Student: The target is a predicted PIN-domain nuclease from Thermoflexus hugenholtzii.

Target sequence: MRFLLNMNMPRSLSKHLQDKGYSCRHAGDIGLSHAEDWQIIEEARRQEEIILTHDLDYGRLLAFTRQSSPSIIIFRTRRSQPDQIFQKLIDILPQVEEYLRRGSIIVVEDQIIRIRRLPFDEPRR

Starting minibinder: SREFMRRLREILLKMRDALKKGDDKAFDKAFKEMQDFADEVEKILEELGIEDPILEFFVDLVKFMAEKGLSRESVFQNSLIFYRNVEKELAQ

Computed backbone of the complex, before any changes:
């Protein structure tokens, strides 16, 4: 699996994922520090990367524009230190891997994960 | 419907031409046309009690873009992405 972190994600999370053997890029490291959301989405789709973010707007934009990819994981946990995000991601990956391959939006909360396949069937839930 | 796609395509062409010319006023007028169109669609859906996911996604997209104050290029690109994805869905 390949990941792209947007600007609101810690760069140290990239190192954690790379040390675990994942491909991981950070928008700030690839000249996309000022890129608009549609540009980040297109870059991730072109490179077949999963977007990691705290920003729900990525999910809304993918939904509203009827896109089937890329997959996005949105972290909405109360604690967002890099090692906590990393551990949460590693813990959930086995159960969400198939959804991520097929194109999904995953919202990660403290005690639950919410999964919606792309493109959305219904606009408002 | 084919009429919805024709009207949306017409607005997108105005936006594209305005961007090519660097004509911000023409772009803003075209985006206002898109917002008015979304309002018209929403009103029709509500008055007739119609559930049409494609039209509902359009209304949500236009409201989102206006509320977030996206750049002109972002408004155009997201609207074009929507149009092309719906075009593909309808061709199947």
């Amino acid at each position: 699996m390949r990941f792209l972190l947007n600007m609101n994600m810690p760069r140290s999370l990239s190192k954690h994922l790379q040390d675990k053997g994942y491909s991981c890029r950070h928008a700030g490291d690839i000249g996309l520090s000022h890129a608009e959301d549609w540009q980040i989405i297109e870059e991730a789709r072109r490179q077949e990367e999963i977007i990691l973010t705290h920003d729900l707007d990525y999910g809304r934009l993918l939904a509203f524009t009827r896109q089937s990819s890329p997959s996005i994981i949105i972290f909405r946990t109360r604690r967002s230190q890099p090692d906590q995000i990393f551990q949460k991601l590693i813990d959930i990956l086995p159960q969400v891997e198939e959804y991520l391959r097929r194109g999904s939006i995953i919202v990660v909360e403290d005690q639950i994960i919410r999964i919606r396949r792309l493109p959305f069937d219904e606009p408002r839930r | 419907s084919r009429e919805f796609m024709r009207r949306l395509r017409e607005i997108l062409l105005k936006m594209r031409d305005a961007l090519k010319k660097g004509d911000d006023k023409a772009f803003d007028k075209a985006f206002k046309e898109m917002q008015d169109f979304a309002d018209e669609v929403e009103k029709i859906l509500e008055e007739l009690g119609i559930e049409d996911p494609i039209l509902e996604f359009f209304v949500d997209l236009v409201k989102f873009m206006a509320e977030k104050g996206l750049s002109r290029e972002s408004v155009f690109q997201n609207s074009l992405i929507f149009y092309r994805n719906v075009e593909k869905e309808l061709a199947q």

Tutor: All the structures and binding outcomes here are computed, and none is measured.

Student: The first candidate is S1Q. Binder Ser1 has no lasting contact with the target. What happens?

Tutor: The replacement is predicted to be tolerated, with no real change. Gln1 makes no steady contact either, and the starting design remains the incumbent.

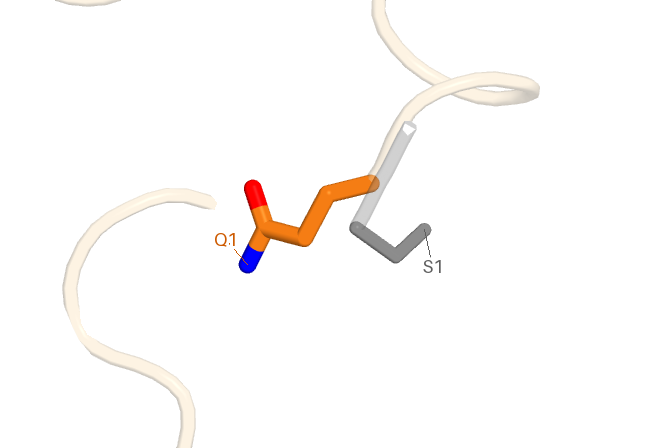
S1Q is shown with no target residue near enough to draw; close-ups use gray for old side chains, orange for new ones and blue for the target. Each close-up shows one of several predicted models, with close polar atoms joined by dashes; some don't hold up in repeat predictions, and the text doesn't count them.

Student: What about F57I/K68E/E89F? Binder Phe57 lies against target Ala63, Phe64, Arg66, Phe120, Glu122 and Pro123. Binder Lys68 pairs with target Asp57, near target Arg60, and binder Glu89 with target Arg66.

Tutor: Predicted binding is far weaker, and no reliable pose emerges. Losing the salt bridges and placing an acid by target Asp57 may both hurt.

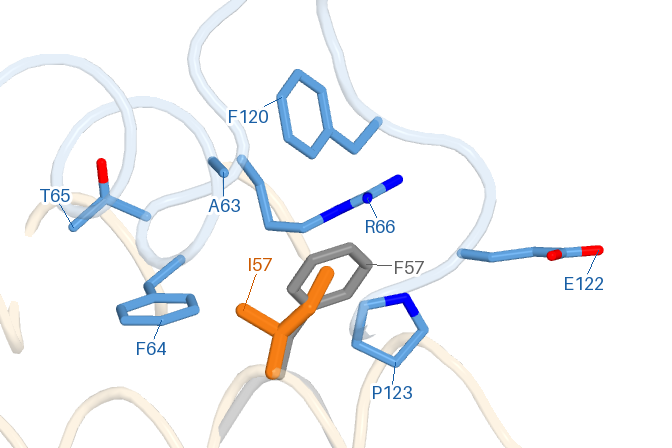
F57I is shown with target Ala63, Phe64, Arg66, Phe120 and Pro123.

Student: And F57D/E73Q/I81A? Besides changing Phe57, it alters binder Glu73, which grazes target Trp38, and Ile81, which rests on target Gln67.

Tutor: It comes out ahead in the prediction and becomes the incumbent. Binder Asp57 lies against target Phe64 and Arg66 and forms salt bridges with target Arg66 and Arg124. Gln73 and Ala81 touch only lightly. Binder Ile54 now meets target Arg66, whose backbone loses its hydrogen bond to binder Asn85. An acid plausibly suits these arginines, though the replacements share the credit.

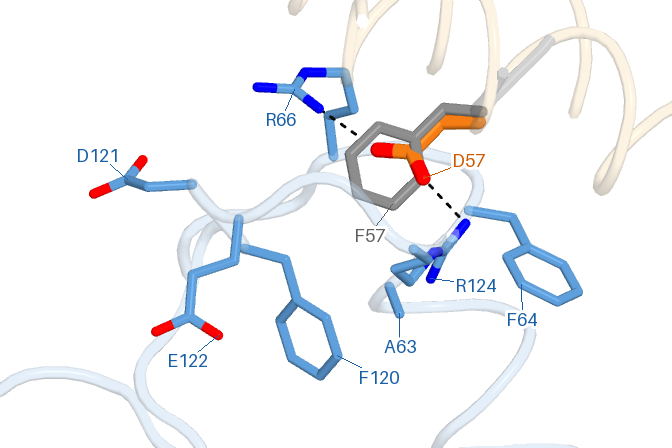
F57D is shown with target Phe64, Arg66 and Arg124.

Student: Next is L45I/E46L/D57R. Binder Leu45 and Glu46, in helix 2, make no steady target contact, while Asp57 has those salt bridges.

Tutor: This is computed to be strongly unfavorable. Arg57 hydrogen-bonds to the backbone of target Phe64 but puts positive charge beside target Arg66, and binder Ser74 loses its hydrogen bond to target Trp38. Trading attraction for repulsion is the likeliest cause.

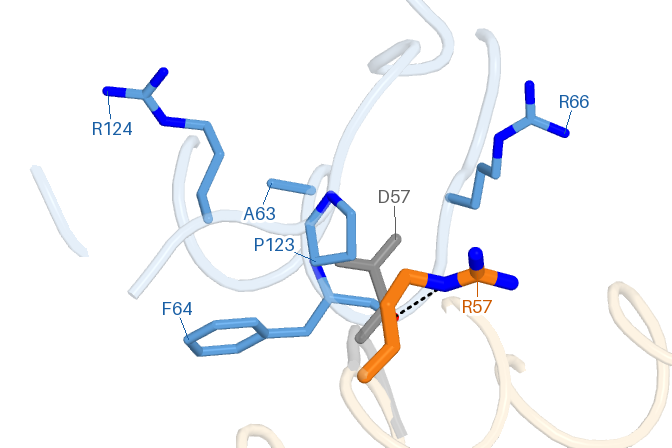
D57R is shown with target Phe64, Arg66 and Arg124.

Student: How does K68L/Q77G/F82T fare? Binder Lys68 pairs with target Asp57, Gln77 leans on target Trp38, and Phe82 covers target Thr65 and Arg66.

Tutor: Predicted affinity decreases sharply, and the binder cannot be placed with confidence. A charge and much contact surface disappear together, and glycine may also loosen helix 4.

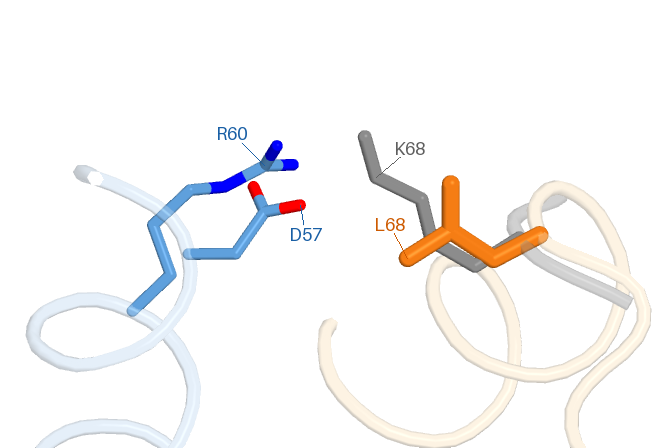
K68L is shown with target Asp57 and Arg60.

Student: Then D57F/Q73F/Q77L? The binder's Asp57 faces the target arginines, and its Gln73 and Gln77 border target Trp38.

Tutor: It falls far behind in the prediction, with no dependable pose. Phe57 is the starting residue, so its return may not explain everything. The tryptophan's surroundings may also favor polar neighbors.

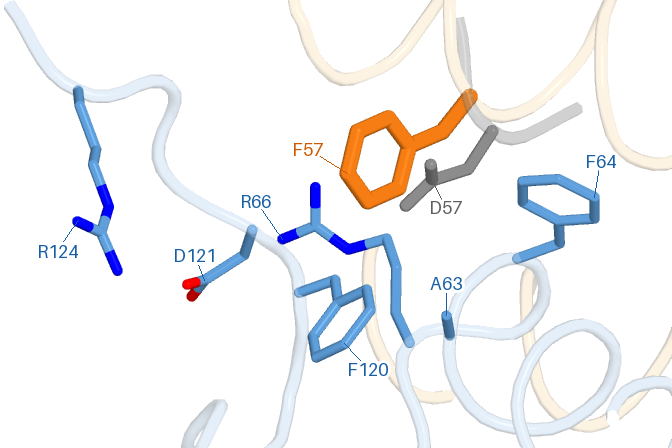
D57F is shown with target Phe64, Arg66 and Arg124.

Student: Consider S71I/N78I/F82V. Binder Ser71, in a loop, hydrogen-bonds to target Glu36, Asn78 contacts target Leu61, and Phe82 covers target Thr65 and Arg66.

Tutor: These are predicted to be severely damaging, and the complex is uncertain. Isoleucine cannot replace serine's hydroxyl, and valine offers less surface than a ring. Either could matter.

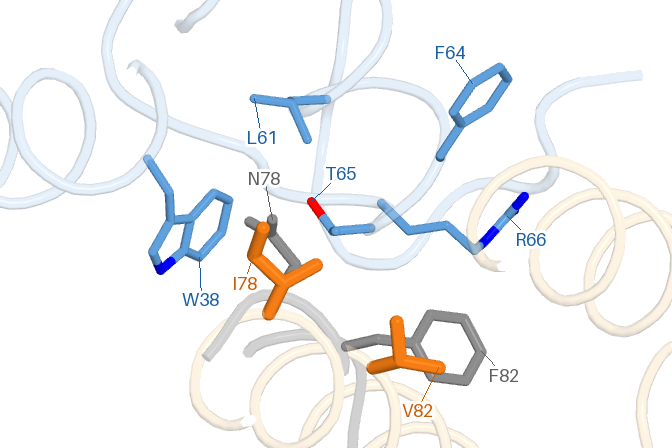
N78I/F82V is shown with target Trp38, Leu61, Thr65 and Arg66.

Student: What does Q73E do alone? Binder Gln73 just brushes target Trp38.

Tutor: Predicted binding is essentially unchanged, so the incumbent stays. Glu73 makes the same faint contact, suggesting that the earlier E73Q contributes little.

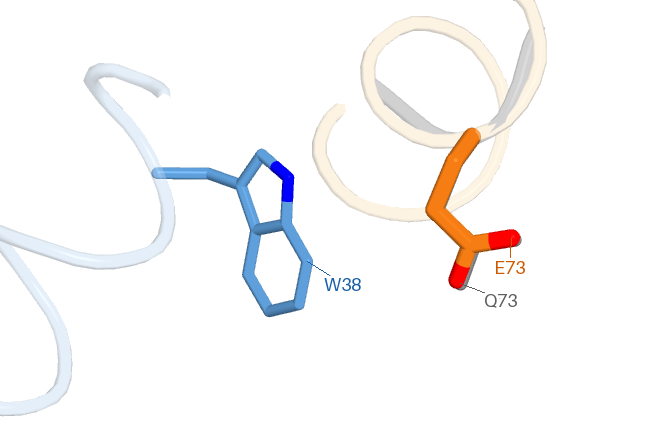
Q73E is shown with target Trp38.

Student: And E46D/I50V/N85Y? Binder Glu46 and Ile50 have no steady target partners. Asn85 hydrogen-bonds to the backbone of target Thr65 and lies against target Arg66.

Tutor: Predicted affinity decreases greatly, leaving no trustworthy pose. Tyr85 is the main suspect, since a bulky ring is unlikely to reproduce a short amide's bond to the backbone.

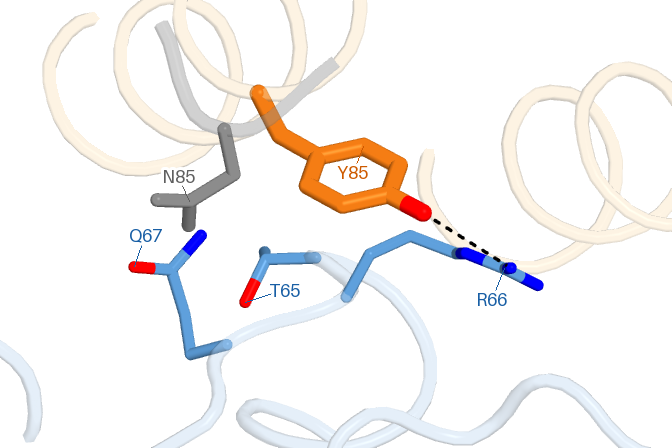
N85Y is shown with target Thr65, Arg66 and Gln67.

Student: What about I44K? Binder Ile44, in helix 2, has no regular contact with the target.

Tutor: It is computed to be favorable, giving a new incumbent. Lys44 makes no steady contact either. Elsewhere, binder Lys88 gains a salt bridge with target Asp121, while binder Asp57 and Asp60 lose theirs with target Arg124. The effect appears indirect, and the contacts don't clearly explain it.

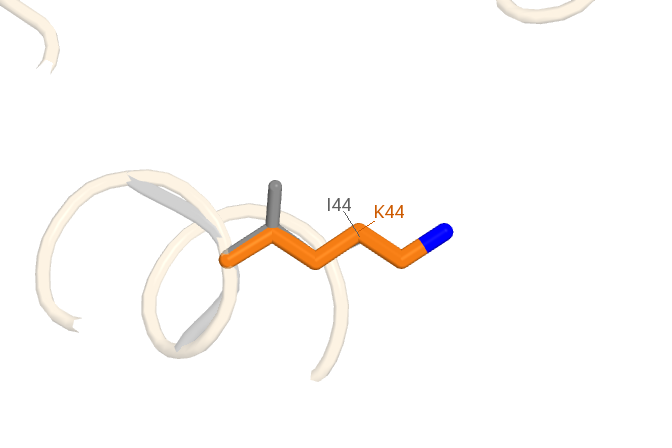
I44K is shown with no target residue near enough to draw.

Student: Now L61Y/K68L/Q77N. Binder Leu61 nestles against target Phe64 and Thr65, Lys68 pairs with target Asp57, and Gln77 meets target Trp38.

Tutor: Much weaker binding is predicted, without a credible pose. Tyrosine may crowd leucine's site, the Lys68 charge is again missing, and asparagine may fall short of the tryptophan.

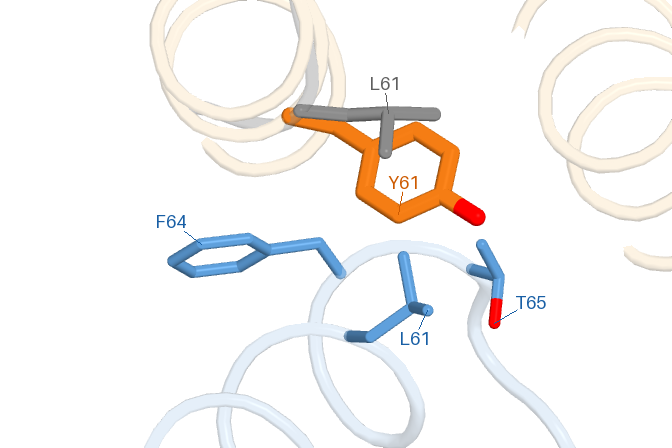
L61Y is shown with target Leu61, Phe64 and Thr65.

Student: And E67A/K68R/A81R? Binder Glu67 skims target Arg60, Lys68 has its salt bridge, and Ala81 lightly touches target Thr65 and Gln67.

Tutor: The candidate comes out well behind in the prediction. Ala67 loses contact, but Arg68 keeps the bridge to target Asp57. Arg81 pairs with target Glu42 while approaching the like-charged target Arg45. Binder Asp57 regains target Arg124, and Lys88 loses target Asp121. Arginine's bulk or repulsion could be responsible, so a new salt bridge is no guarantee.

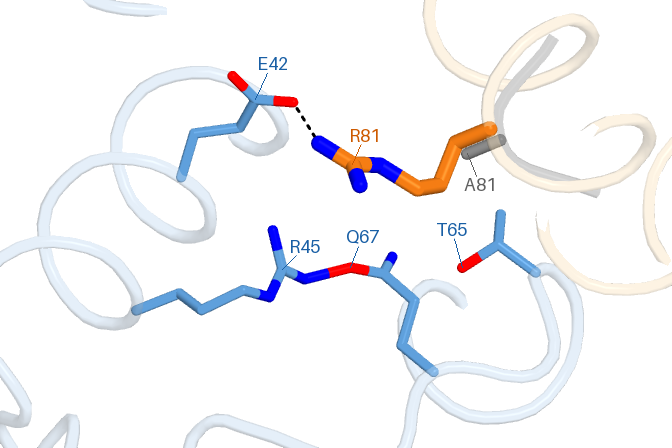
A81R is shown with target Glu42, Arg45, Thr65 and Gln67.

Student: How about I50E/V62T/Q73E? Binder Ile50, in a loop, and Val62, in helix 3, make no steady target contact. Gln73 now rests on target Trp38.

Tutor: Predicted affinity increases, and this becomes the incumbent. Glu73 keeps the tryptophan contact, while Glu50 and Thr62 gain no partners. Since Q73E alone is neutral in the earlier design, the other replacements may matter more, but the contacts offer no explanation.

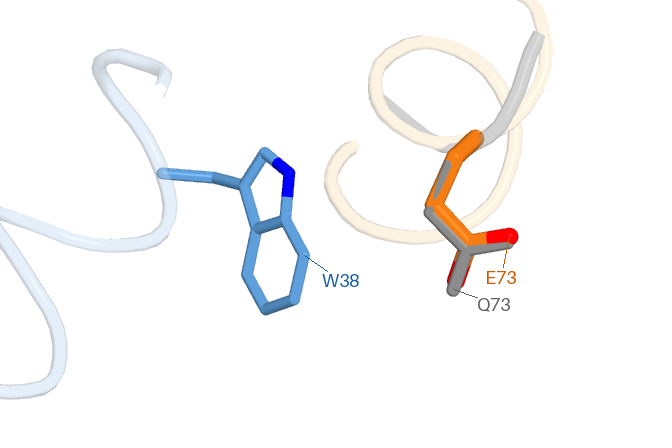
Q73E is shown with target Trp38.

Student: Next is F64Y/S71D/Q92M. The binder's Phe64 sits among target Asp57, Arg60, Leu61 and Phe64. Its Ser71 bonds to target Glu36, and its Gln92 grazes target Asp121.

Tutor: The set is predicted to be highly damaging. Tyr64 loses target Arg60, and Met92 has no steady contact. Asp71 puts negative charge beside target Glu36, which also loses its hydrogen bond to binder Ser74. That repulsion is a plausible cause, though tyrosine may contribute.

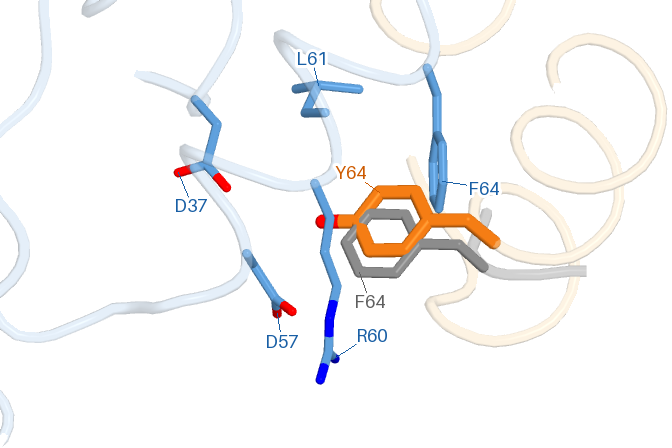
F64Y is shown with target Asp57, Arg60, Leu61 and Phe64.

Student: What of D57M/S74H/F82Y? Binder Asp57 pairs with target Arg66, Ser74 hydrogen-bonds to target Glu36 and Trp38, and Phe82 covers target Thr65 and Arg66.

Tutor: Predicted binding is much weaker, and the pose is unresolved. Methionine cannot form the salt bridge, and histidine may be too large for serine's place.

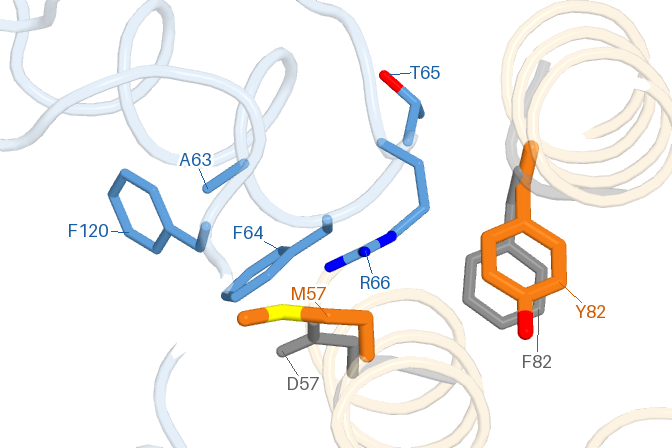
D57M/F82Y is shown with target Phe64, Thr65 and Arg66.

Student: And Q92I? The binder's terminal Gln92 only brushes target Asp121.

Tutor: The prediction comes out about level, and the incumbent stands. Ile92 loses that touch, which probably contributes little.

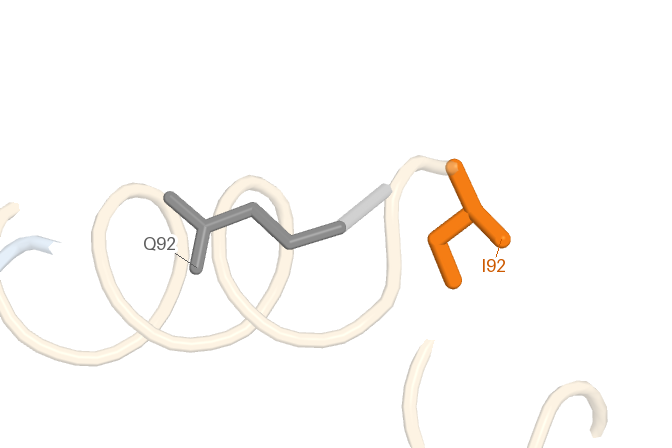
Q92I is shown with no target residue near enough to draw.

Student: What about D57N/E67V/F82Y? Binder Asp57 and Phe82 both meet target Arg66, and Glu67 skims target Arg60.

Tutor: Together they are predicted to be tolerated, without displacing the incumbent. Asn57 hydrogen-bonds to target Arg66, Val67 loses contact, and Tyr82 keeps the ring's partners. A short polar group at 57 apparently can serve without a charge.

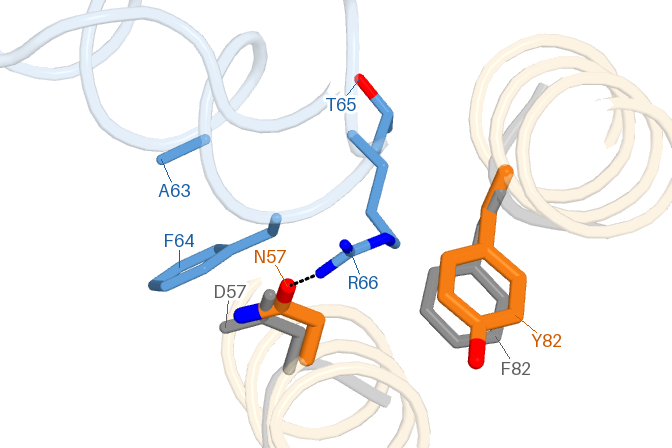
D57N/F82Y is shown with target Phe64, Thr65 and Arg66.

Student: And F82Y alone, where the binder's ring covers target Thr65 and Arg66?

Tutor: Predicted affinity holds steady, so the incumbent remains. Tyr82 covers the same residues, apparently with room for its hydroxyl. That points to Met57 or His74 as the trouble in D57M/S74H/F82Y.

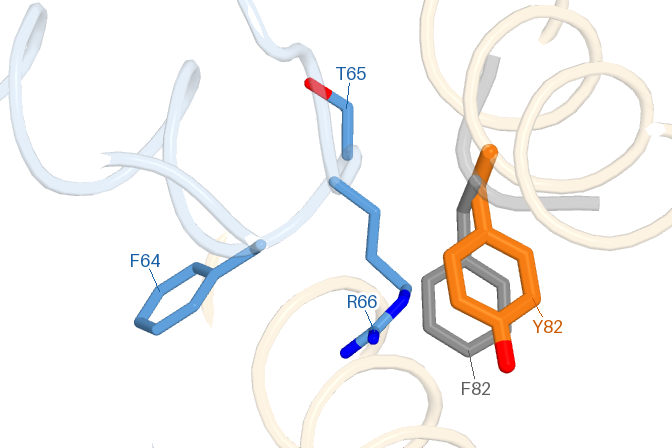
F82Y is shown with target Phe64, Thr65 and Arg66.

Student: What does K68F do? Binder Lys68 pairs with target Asp57, close to the like-charged target Arg60.

Tutor: It is computed to be very unfavorable. Phe68 merely grazes target Arg60, and the salt bridge is gone, although binder Asn78 gains contact with target Thr65. This single replacement suggests that the bridge outweighs the nearby repulsion. Charge may not suffice, though, since the candidate with Arg68 also trails amid other changes.

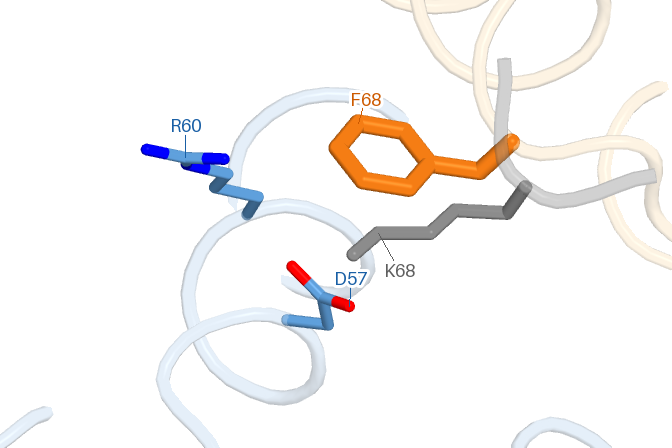
K68F is shown with target Asp57 and Arg60.

Student: Which design is best overall?

Tutor: The one carrying I44K/I50E/F57D/V62T/I81A, with position 73 back at glutamate. Its predicted binding is far stronger than the start's, and its modelled interface is confident.

Final sequence: SREFMRRLREILLKMRDALKKGDDKAFDKAFKEMQDFADEVEKKLEELGEEDPILEDFVDLTKFMAEKGLSRESVFQNSLAFYRNVEKELAQ

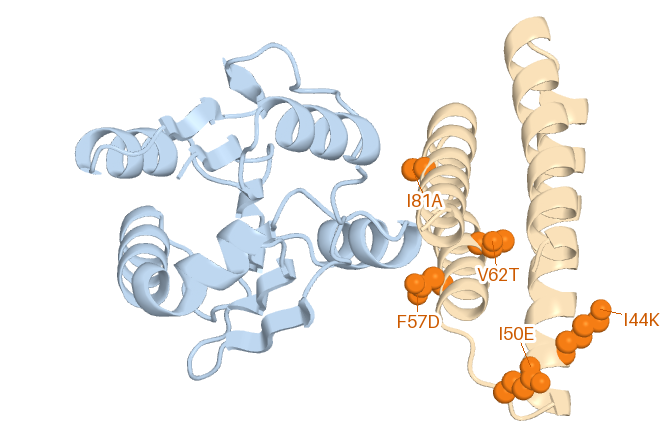
The final complex shows the target in pale blue, the binder in pale orange and side chains that differ from the start as orange spheres.

Student: So what does this target want from a binder?

Tutor: The predictions favor a mixed surface on binder helices 3 and 4. Binder Leu61 and Phe64 supply nonpolar contact around target Phe64, and phenylalanine or tyrosine at 82 covers target Thr65 and Arg66. Target Arg66 also suits aspartate or asparagine at binder 57 and glutamate at 89. Lysine at 68 pairs with target Asp57, and Lys88 with target Asp121.

They also favor keeping the binder's polar contacts: Ser71 and Ser74 by target Glu36, Ser74 and Gln77 by target Trp38, Asn78 by target Leu61, and Asn85 at the backbone of target Thr65. Polar residues at 44, 50 and 62 accompany predicted gains for unclear reasons.

Avoid replacing binder Lys68. On the less certain evidence of combined replacements, also avoid positive or nonpolar side chains at 57, an acid at 71, arginine at 81, small residues at 82, and bulky ones at 74 or 85.